Sequence changes in a minibinder against a PTS EIIA type-2 domain-containing protein

The target is the PTS EIIA type-2 domain-containing protein of Holdemania massiliensis.

Target sequence: MKVEGETSMDLLDLIENGGLRISHAKDYKELYREMNQQLHCLDYVEDDFLMALLQREEEYPTGIEGGKVNIALPHVDACYVKQNALFIYQLAEEIPFVRMDDHQQVVGVRLVFLLLIHDLEFHVKAISELTRIWTNDDIMKGLLFVKSKEESVQLLKTKLYK

Starting binder sequence: MTAAEAIEWARQILMSVAFFLKAERSPGATRERKRRLFRRAFEDLLEELRLEDPEEDREFRRAARELYREYRALL

The two are predicted to dock like this:
Amino acid sequence: MKVEGETSMDLLDLIENGGLRISHAKDYKELYREMNQQLHCLDYVEDDFLMALLQREEEYPTGIEGGKVNIALPHVDACYVKQNALFIYQLAEEIPFVRMDDHQQVVGVRLVFLLLIHDLEFHVKAISELTRIWTNDDIMKGLLFVKSKEESVQLLKTKLYK
Amino acid sequence: MTAAEAIEWARQILMSVAFFLKAERSPGATRERKRRLFRRAFEDLLEELRLEDPEEDREFRRAARELYREYRALL
């Protein structure tokens, strides 16, 4: 699909190019270091990716209090991204993230959505599309227990794209 | 979903988009482009969080528009 005139962003395509990961990290700094190592192994990100993640989280915290499952949405400027992808991290234990709309509150996060998009318009559209997932309690509960990228995709096909 | 729940989602999602756009420094990320993209995100949000109860939906939409204006001013 051509870059010009391509405004459709399919979360399934992003997950297919990304994946499902399980993390035993105890805090977001440990998690982000793990992400950085994995993404460099794939050649998906630029050298400064980890520094960018840490700086953005400190300046603009990404904790979101969900209905049943709390989440985080790490952000990185497009210049650090080589490949469009979505990685969903299942956290073995809750990780505290500062809440984005109230920096005096912390939420215990169980799912992290690492969104890698190297186009500004597609990035904003992807956040909008993620709303469909986050506001669906059945999908969010299912995402806690899927065992693979393929199961994640199937869950979304069944529950979101009926 | 109640209006109160939808309003809480709108607050967090719109703030997430606004902060992402505010921090974005890619070439071509002008204030005008950021505001256009934020409006599109807001319109998508209204459609996604549309409530079945008309009175709840009207309350949600009114509150969401107030949040939109507030966060757009940050851009």

All structures and binding outcomes described here are computational predictions, not experimental measurements.

Round 1. The starting binder receives M15E, F20Y, E24R and L37F. In its first helix, M15 lies against target D101, and F20 against target L120, H123 and V124. Loop residue E24 and second-helix L37 also touch target L120, with L37 reaching E121 and V124. Carrying these changes, the binder is predicted to be greatly impaired in binding. No reliable pose emerges, so new contacts cannot be assigned. Crowding around target L120, or repulsion between binder E15 and target D101, may contribute.

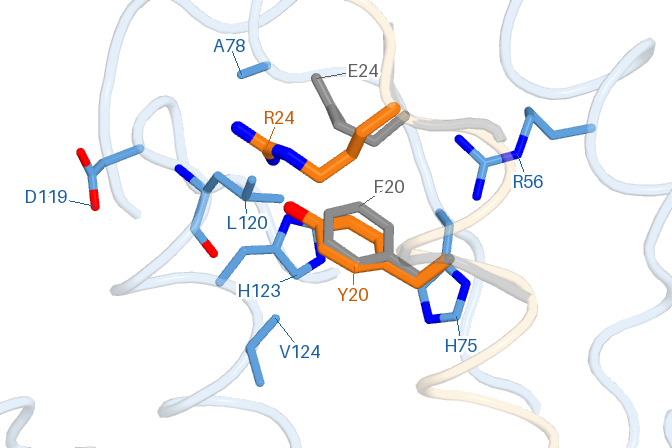
F20Y and E24R, laid onto the earlier pose near target R56, L120, H123 and V124, with old side chains gray, new ones orange and target residues blue. Throughout, dashed lines are the polar contacts of just the one model drawn; a bond that most other predictions lack is treated as absent in the text.

Round 2. The changes are E8D, K22L, R33H and E48K. Binder E8 and E48 form salt bridges with target R99 and R132, respectively, while K22 grazes target Y60 and R33 rests on target L120. Following these changes, the complex shows essentially unchanged predicted binding. Binder D8 keeps its bridge, L22 and H33 make only marginal contact, and K48 pairs with target E129. Having both an acid and a base nearby may let the target accept either charge at binder position 48.

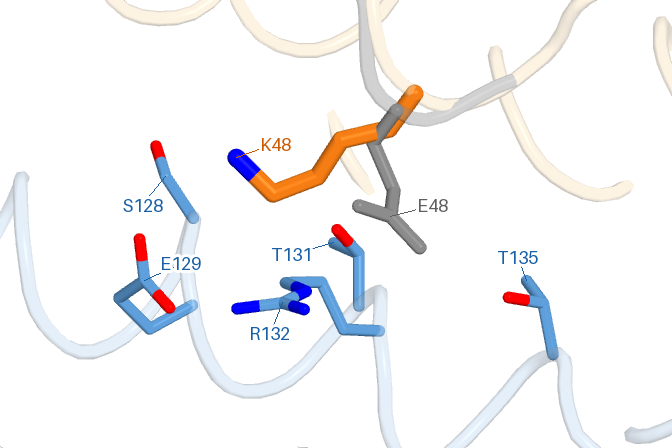
E48K beside target S128, E129 and R132.

Round 3. Q12N shortens a first-helix residue that touches target I64 and hydrogen-bonds to the E65 backbone, and R40E reverses a second-helix charge paired with target E121. Against the target, this variant shows no appreciable change in predicted affinity. Binder N12 preserves both interactions, whereas E40 has no lasting partner. The bridge to target E121 appears dispensable, as solvent-exposed ion pairs often are.

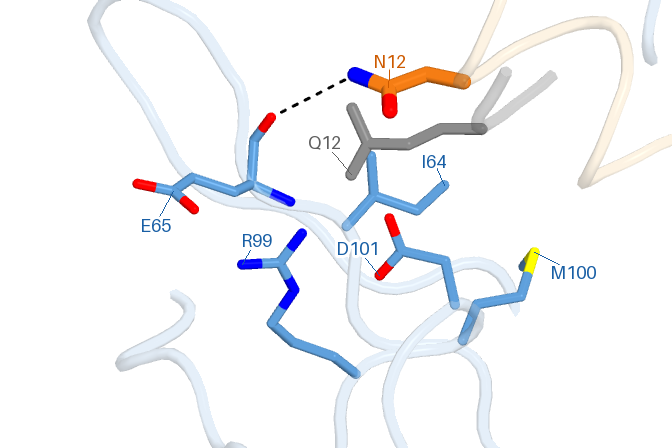
Q12N beside target I64, E65 and R99.

Round 4. E8D, F19Y, E24L and R40L are combined. Binder E8 and R40 pair with target R99 and E121, F19 rests on target Y60, and E24 touches target L120 near the like-charged D77. With these changes, the binder is predicted to bind about as well as the running best. Binder D8, Y19 and L24 keep their predecessors' partners, while L40 disengages. Removing the acid near target D77 brings no net benefit here, perhaps because other contacts are lost.

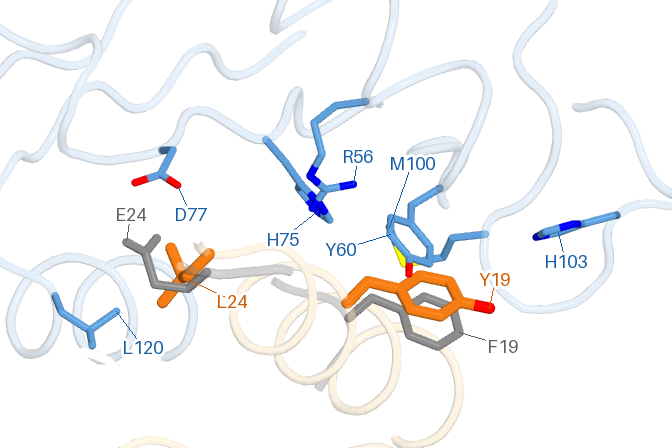
F19Y and E24L near target Y60, D77 and L120.

Round 5. The changes are M15I, F20W, R33Q and E48R. Binder M15 contacts target D101, F20 and R33 share target L120, and E48 pairs with target R132. After these changes, modelled binding of the complex stays about the same. Binder I15 adds target M100, W20 reaches target H75 and hydrogen-bonds to H123, and R48 pairs with target E129. However, binder Q33 makes little contact and L21 leaves target L120 and V124, so gains and losses may cancel.

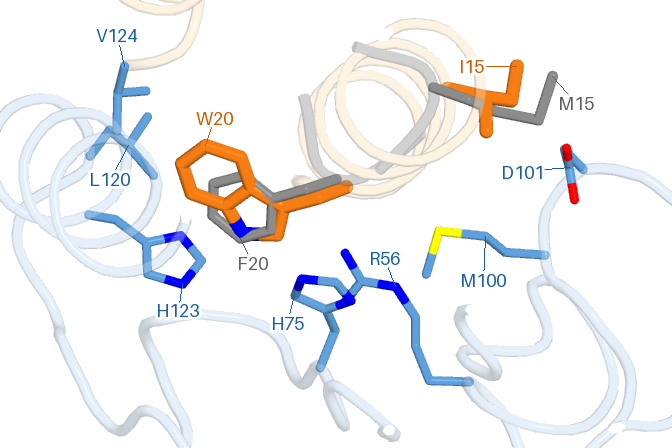
F20W and M15I near target H75, M100, D101 and H123.

Round 6. F19Y, R33I, L37H and E48W are introduced. Binder F19 lies on target Y60, R33 on target L120, and L37 across target L120, E121 and V124, while E48 pairs with target R132. For this variant, the prediction is a loss in affinity. Binder Y19 and H37 keep the same neighbours, I33 only brushes target L120, and W48 trades the salt bridge for a hydrogen bond to target T135. Histidine may suit the largely nonpolar patch less well than leucine, although no change is isolated.

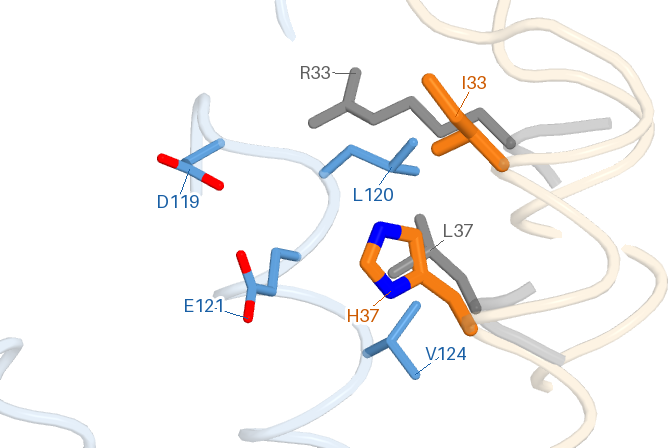
L37H and R33I near target L120, E121 and V124.

Round 7. F20W and L21V alter adjacent first-helix residues that both cover target L120 and V124, with F20 also touching target H123. Carrying this pair, the binder is about unchanged in predicted binding. Binder W20 extends to target H75, but the shorter V21 loses steady contact. The site evidently has room for a larger ring, whose extra surface may offset that loss.

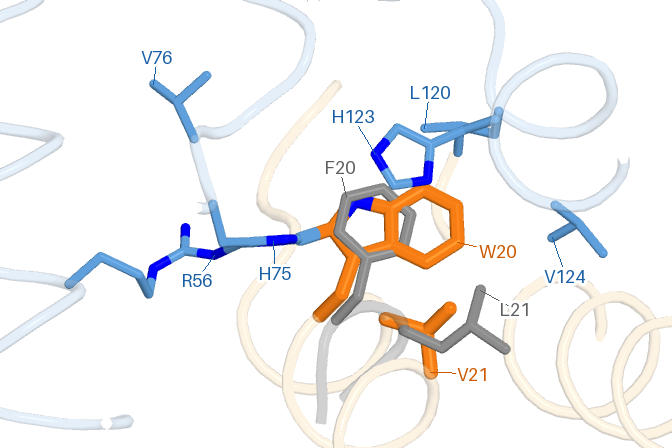
F20W and L21V near target H75, L120, H123 and V124.

Round 8. The changes are I13T and E24Q. In the first helix, binder I13 rests on target T131, and in the loop, E24 touches target L120 near the acidic D77. Following these changes, the complex shows improved predicted binding, and the variant becomes the running best. The pose shifts, with binder T13 hydrogen-bonding to target T131 and touching S128, and Q24 hydrogen-bonding to the target V76 backbone. Binder W9 moves onto target T131 and R132, and E8 leaves target R99. Two new hydrogen bonds and relief of charge repulsion plausibly explain the gain, but the changes cannot be credited separately.

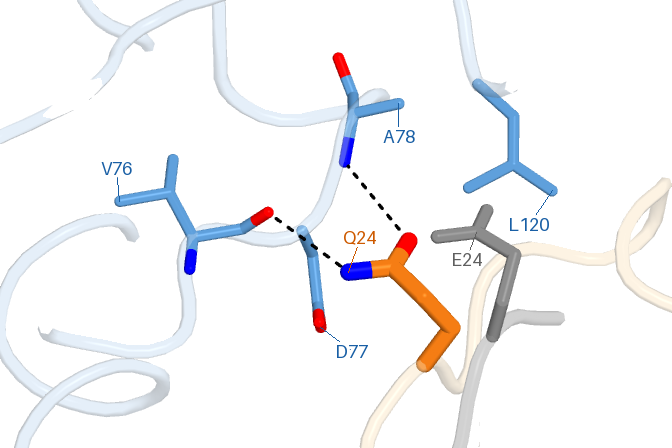
E24Q beside target V76, D77, A78 and L120.

Round 9. The running best receives T13L, S16T, R25K and S26E. Binder T13 hydrogen-bonds to target T131, and S16 loosely faces a hydrophobic patch including target M100, I127 and W134. In the loop, R25 pairs with target E59 and S26 bonds to the target C79 backbone. This variant shows little change in computed affinity. Binder L13 loses the hydrogen bond, T16 meets the patch more closely, and K25 and E26 bond to target Y60 and A78, respectively. Closer packing may compensate for the lost polar contacts.

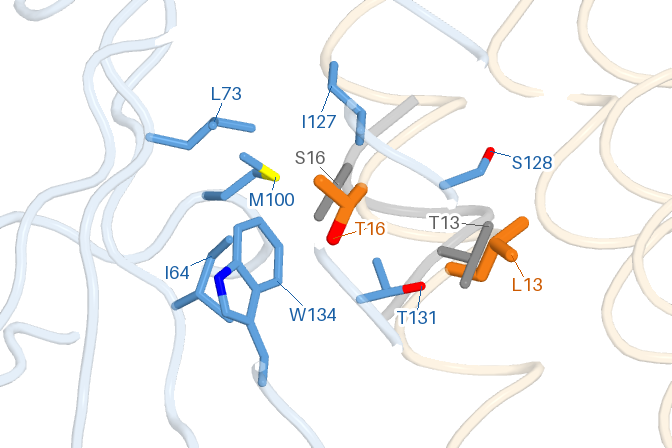
S16T and T13L near target M100, I127, T131 and W134.

Round 10. The changes are W9I, Q12L, F19Y and R33T. Binder W9 contacts target T131 and R132, Q12 target T131 and T135, F19 target M100, and R33 target L120. Carrying these changes, the binder is improved in predicted binding and becomes the running best. Binder I9 lies on target R132 and T135, L12 on target T131, and Y19 across target Y60 and M100, while T33 disengages. Binder L37 also gains target V124. Aliphatic side chains may fit the target's T131–T135 helical face better in the shifted pose, though no single change is shown to be responsible.

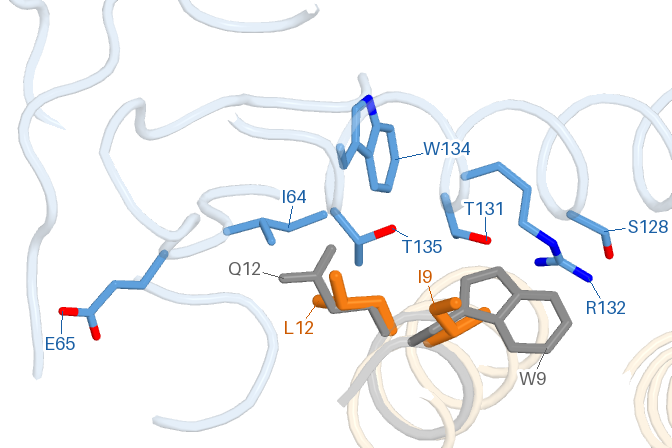
W9I and Q12L near target T131, R132 and T135.

Round 11. S16K and L37M are introduced. Binder S16 lightly touches target I64, L73, M100, I127 and W134, and L37 covers target L120, E121 and V124. After these changes, the complex shows severely impaired predicted binding. Binder K16 reaches into the patch and hydrogen-bonds to target H75 and the L73 backbone, while M37 loses target V124. Burying a charge among hydrophobic residues probably costs more than those bonds return.

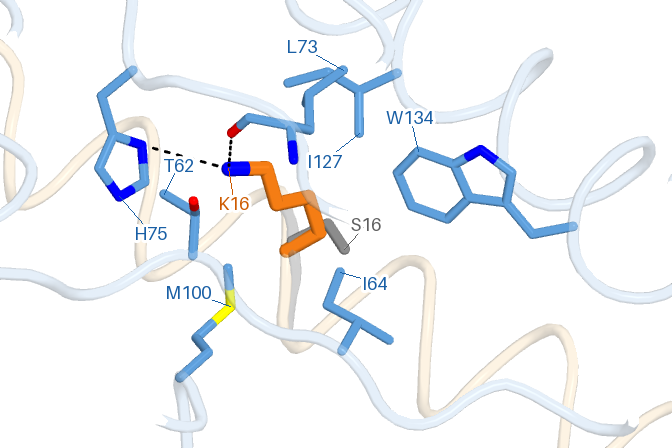
S16K among target L73, H75, M100, I127 and W134.

Round 12. The changes are M15V, A23R, Q24K and A29Y. Binder M15 spans target I64, M100 and D101, and A23, at the end of the first helix, sits against target Y60 and H75. Q24 bonds to the backbone of target V76 and A78, and A29 grazes target L120. Against the target, the variant shows a large loss in predicted affinity. Binder R23 pairs with target D77 but approaches the like-charged R56, K24 loses both backbone bonds, and V15 is nearly out of reach. These defects probably outweigh the new contact between binder Y29 and target L120.

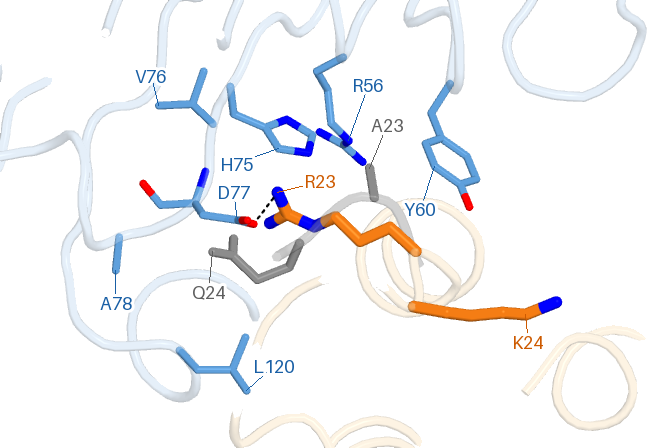
A23R and Q24K near target R56, Y60, V76, D77 and A78.

Round 13. E8Y, S16P, F20H and R25E are combined. Binder E8 skims target T135, S16 faces the hydrophobic patch, F20 covers target L120, H123, V124 and I127, and R25 pairs with target E59. With these changes, the binder is predicted to bind less well than the running best. Binder Y8 bonds to the target G67 backbone, P16 touches target I64 and W134, H20 loses target L120 and V124, and E25 pairs with target R56. Proline, which lacks a backbone NH, may strain the first helix.

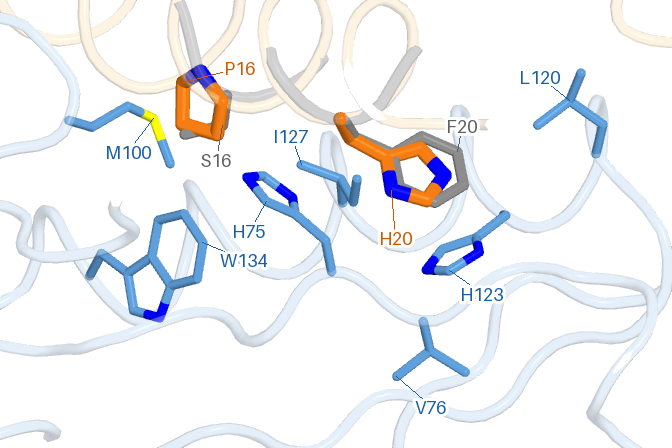
F20H and S16P near target L120, H123, I127 and W134.

Round 14. The changes are E8H, M15N, A23Y and S26H. Binder E8 skims target T135, M15 spans target I64, M100 and D101, A23 abuts target Y60 and H75, and S26 bonds to the backbone of target A78 and C79. Following these changes, modelled binding is impaired. Binder H8 settles on target T135, but N15 retains only target D101, Y23 loses target H75, and H26 detaches. Binder Q24 also loses its bond to target V76, suggesting that bulkier neighbours disturb the loop's fit.

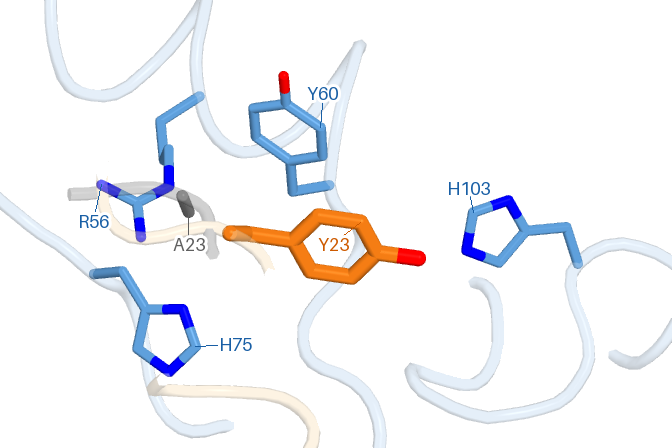
A23Y near target R56, Y60 and H75.

Round 15. I9L alters a residue lying on target R132 and T135, and F20N removes the ring covering target L120, H123, V124 and I127. This variant shows no clear change in predicted affinity. Binder L9 touches target T131 and R132, while N20 retains only target I127. The contacts do not explain why losing so much packing is tolerated, and the result cautions against blaming position 20 for earlier losses.

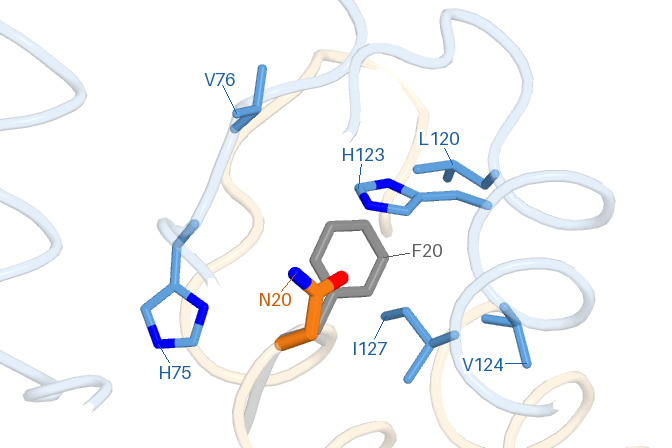
F20N near target L120, H123, V124 and I127.

Round 16. The changes are V17D and Y19F. In the first helix, binder V17 lies against target V124 and I127, and Y19 against target Y60 and M100. Carrying this pair, the binder is impaired in predicted binding. Binder D17 makes only glancing contact, F19 exchanges target Y60 for D101, and Q24 loses its bond to target V76. An acid facing nonpolar side chains is the likelier cause, although the tyrosine may also matter.

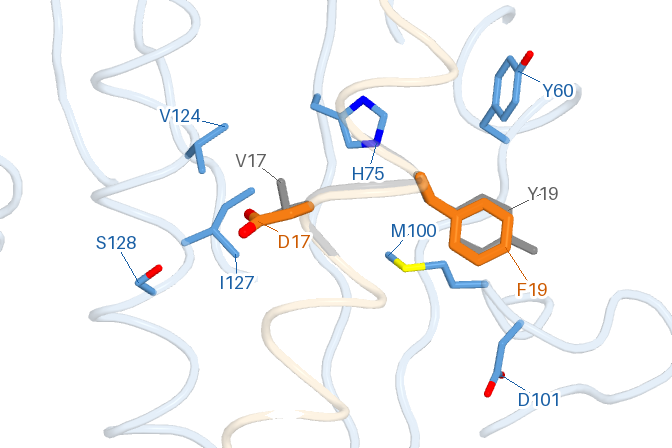
Y19F and V17D near target Y60, M100, V124 and I127.

The best design overall is that of round 10, carrying W9I, Q12L, I13T, F19Y, E24Q and R33T. It is predicted to bind far better than the starting binder, with a confidently modelled interface.

Final binder sequence: MTAAEAIEIARLTLMSVAYFLKAQRSPGATRETKRRLFRRAFEDLLEELRLEDPEEDREFRRAARELYREYRALL

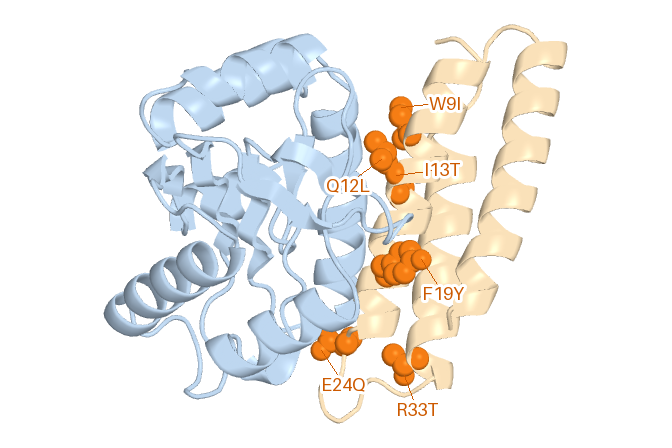
The final complex, with the target pale blue, the binder pale orange and side chains that differ from the start as orange spheres.

The predictions favor an interface carried by the binder's first helix and the following loop, supported by L37, although every inference rests on combined changes. Along the target's L120–T135 stretch, they favor aliphatic residues at binder positions 9, 12, 17 and 37, with threonine at 13 to bond to target T131. Every variant replacing L37 fares worse. Binder M15 and Y19 suit the surface around target M100, and position 20 accepts a large aromatic ring without clearly requiring one. Small residues are favored at binder positions 16 and 23, and neutral hydrogen-bonding ones, Q24 and S26, against the backbone of target V76–C79. The salt bridges at binder positions 40 and 48 appear negotiable. The predictions argue against charge at binder positions 16 and 17, proline within the first helix, bulk at 23 and a basic side chain at 24.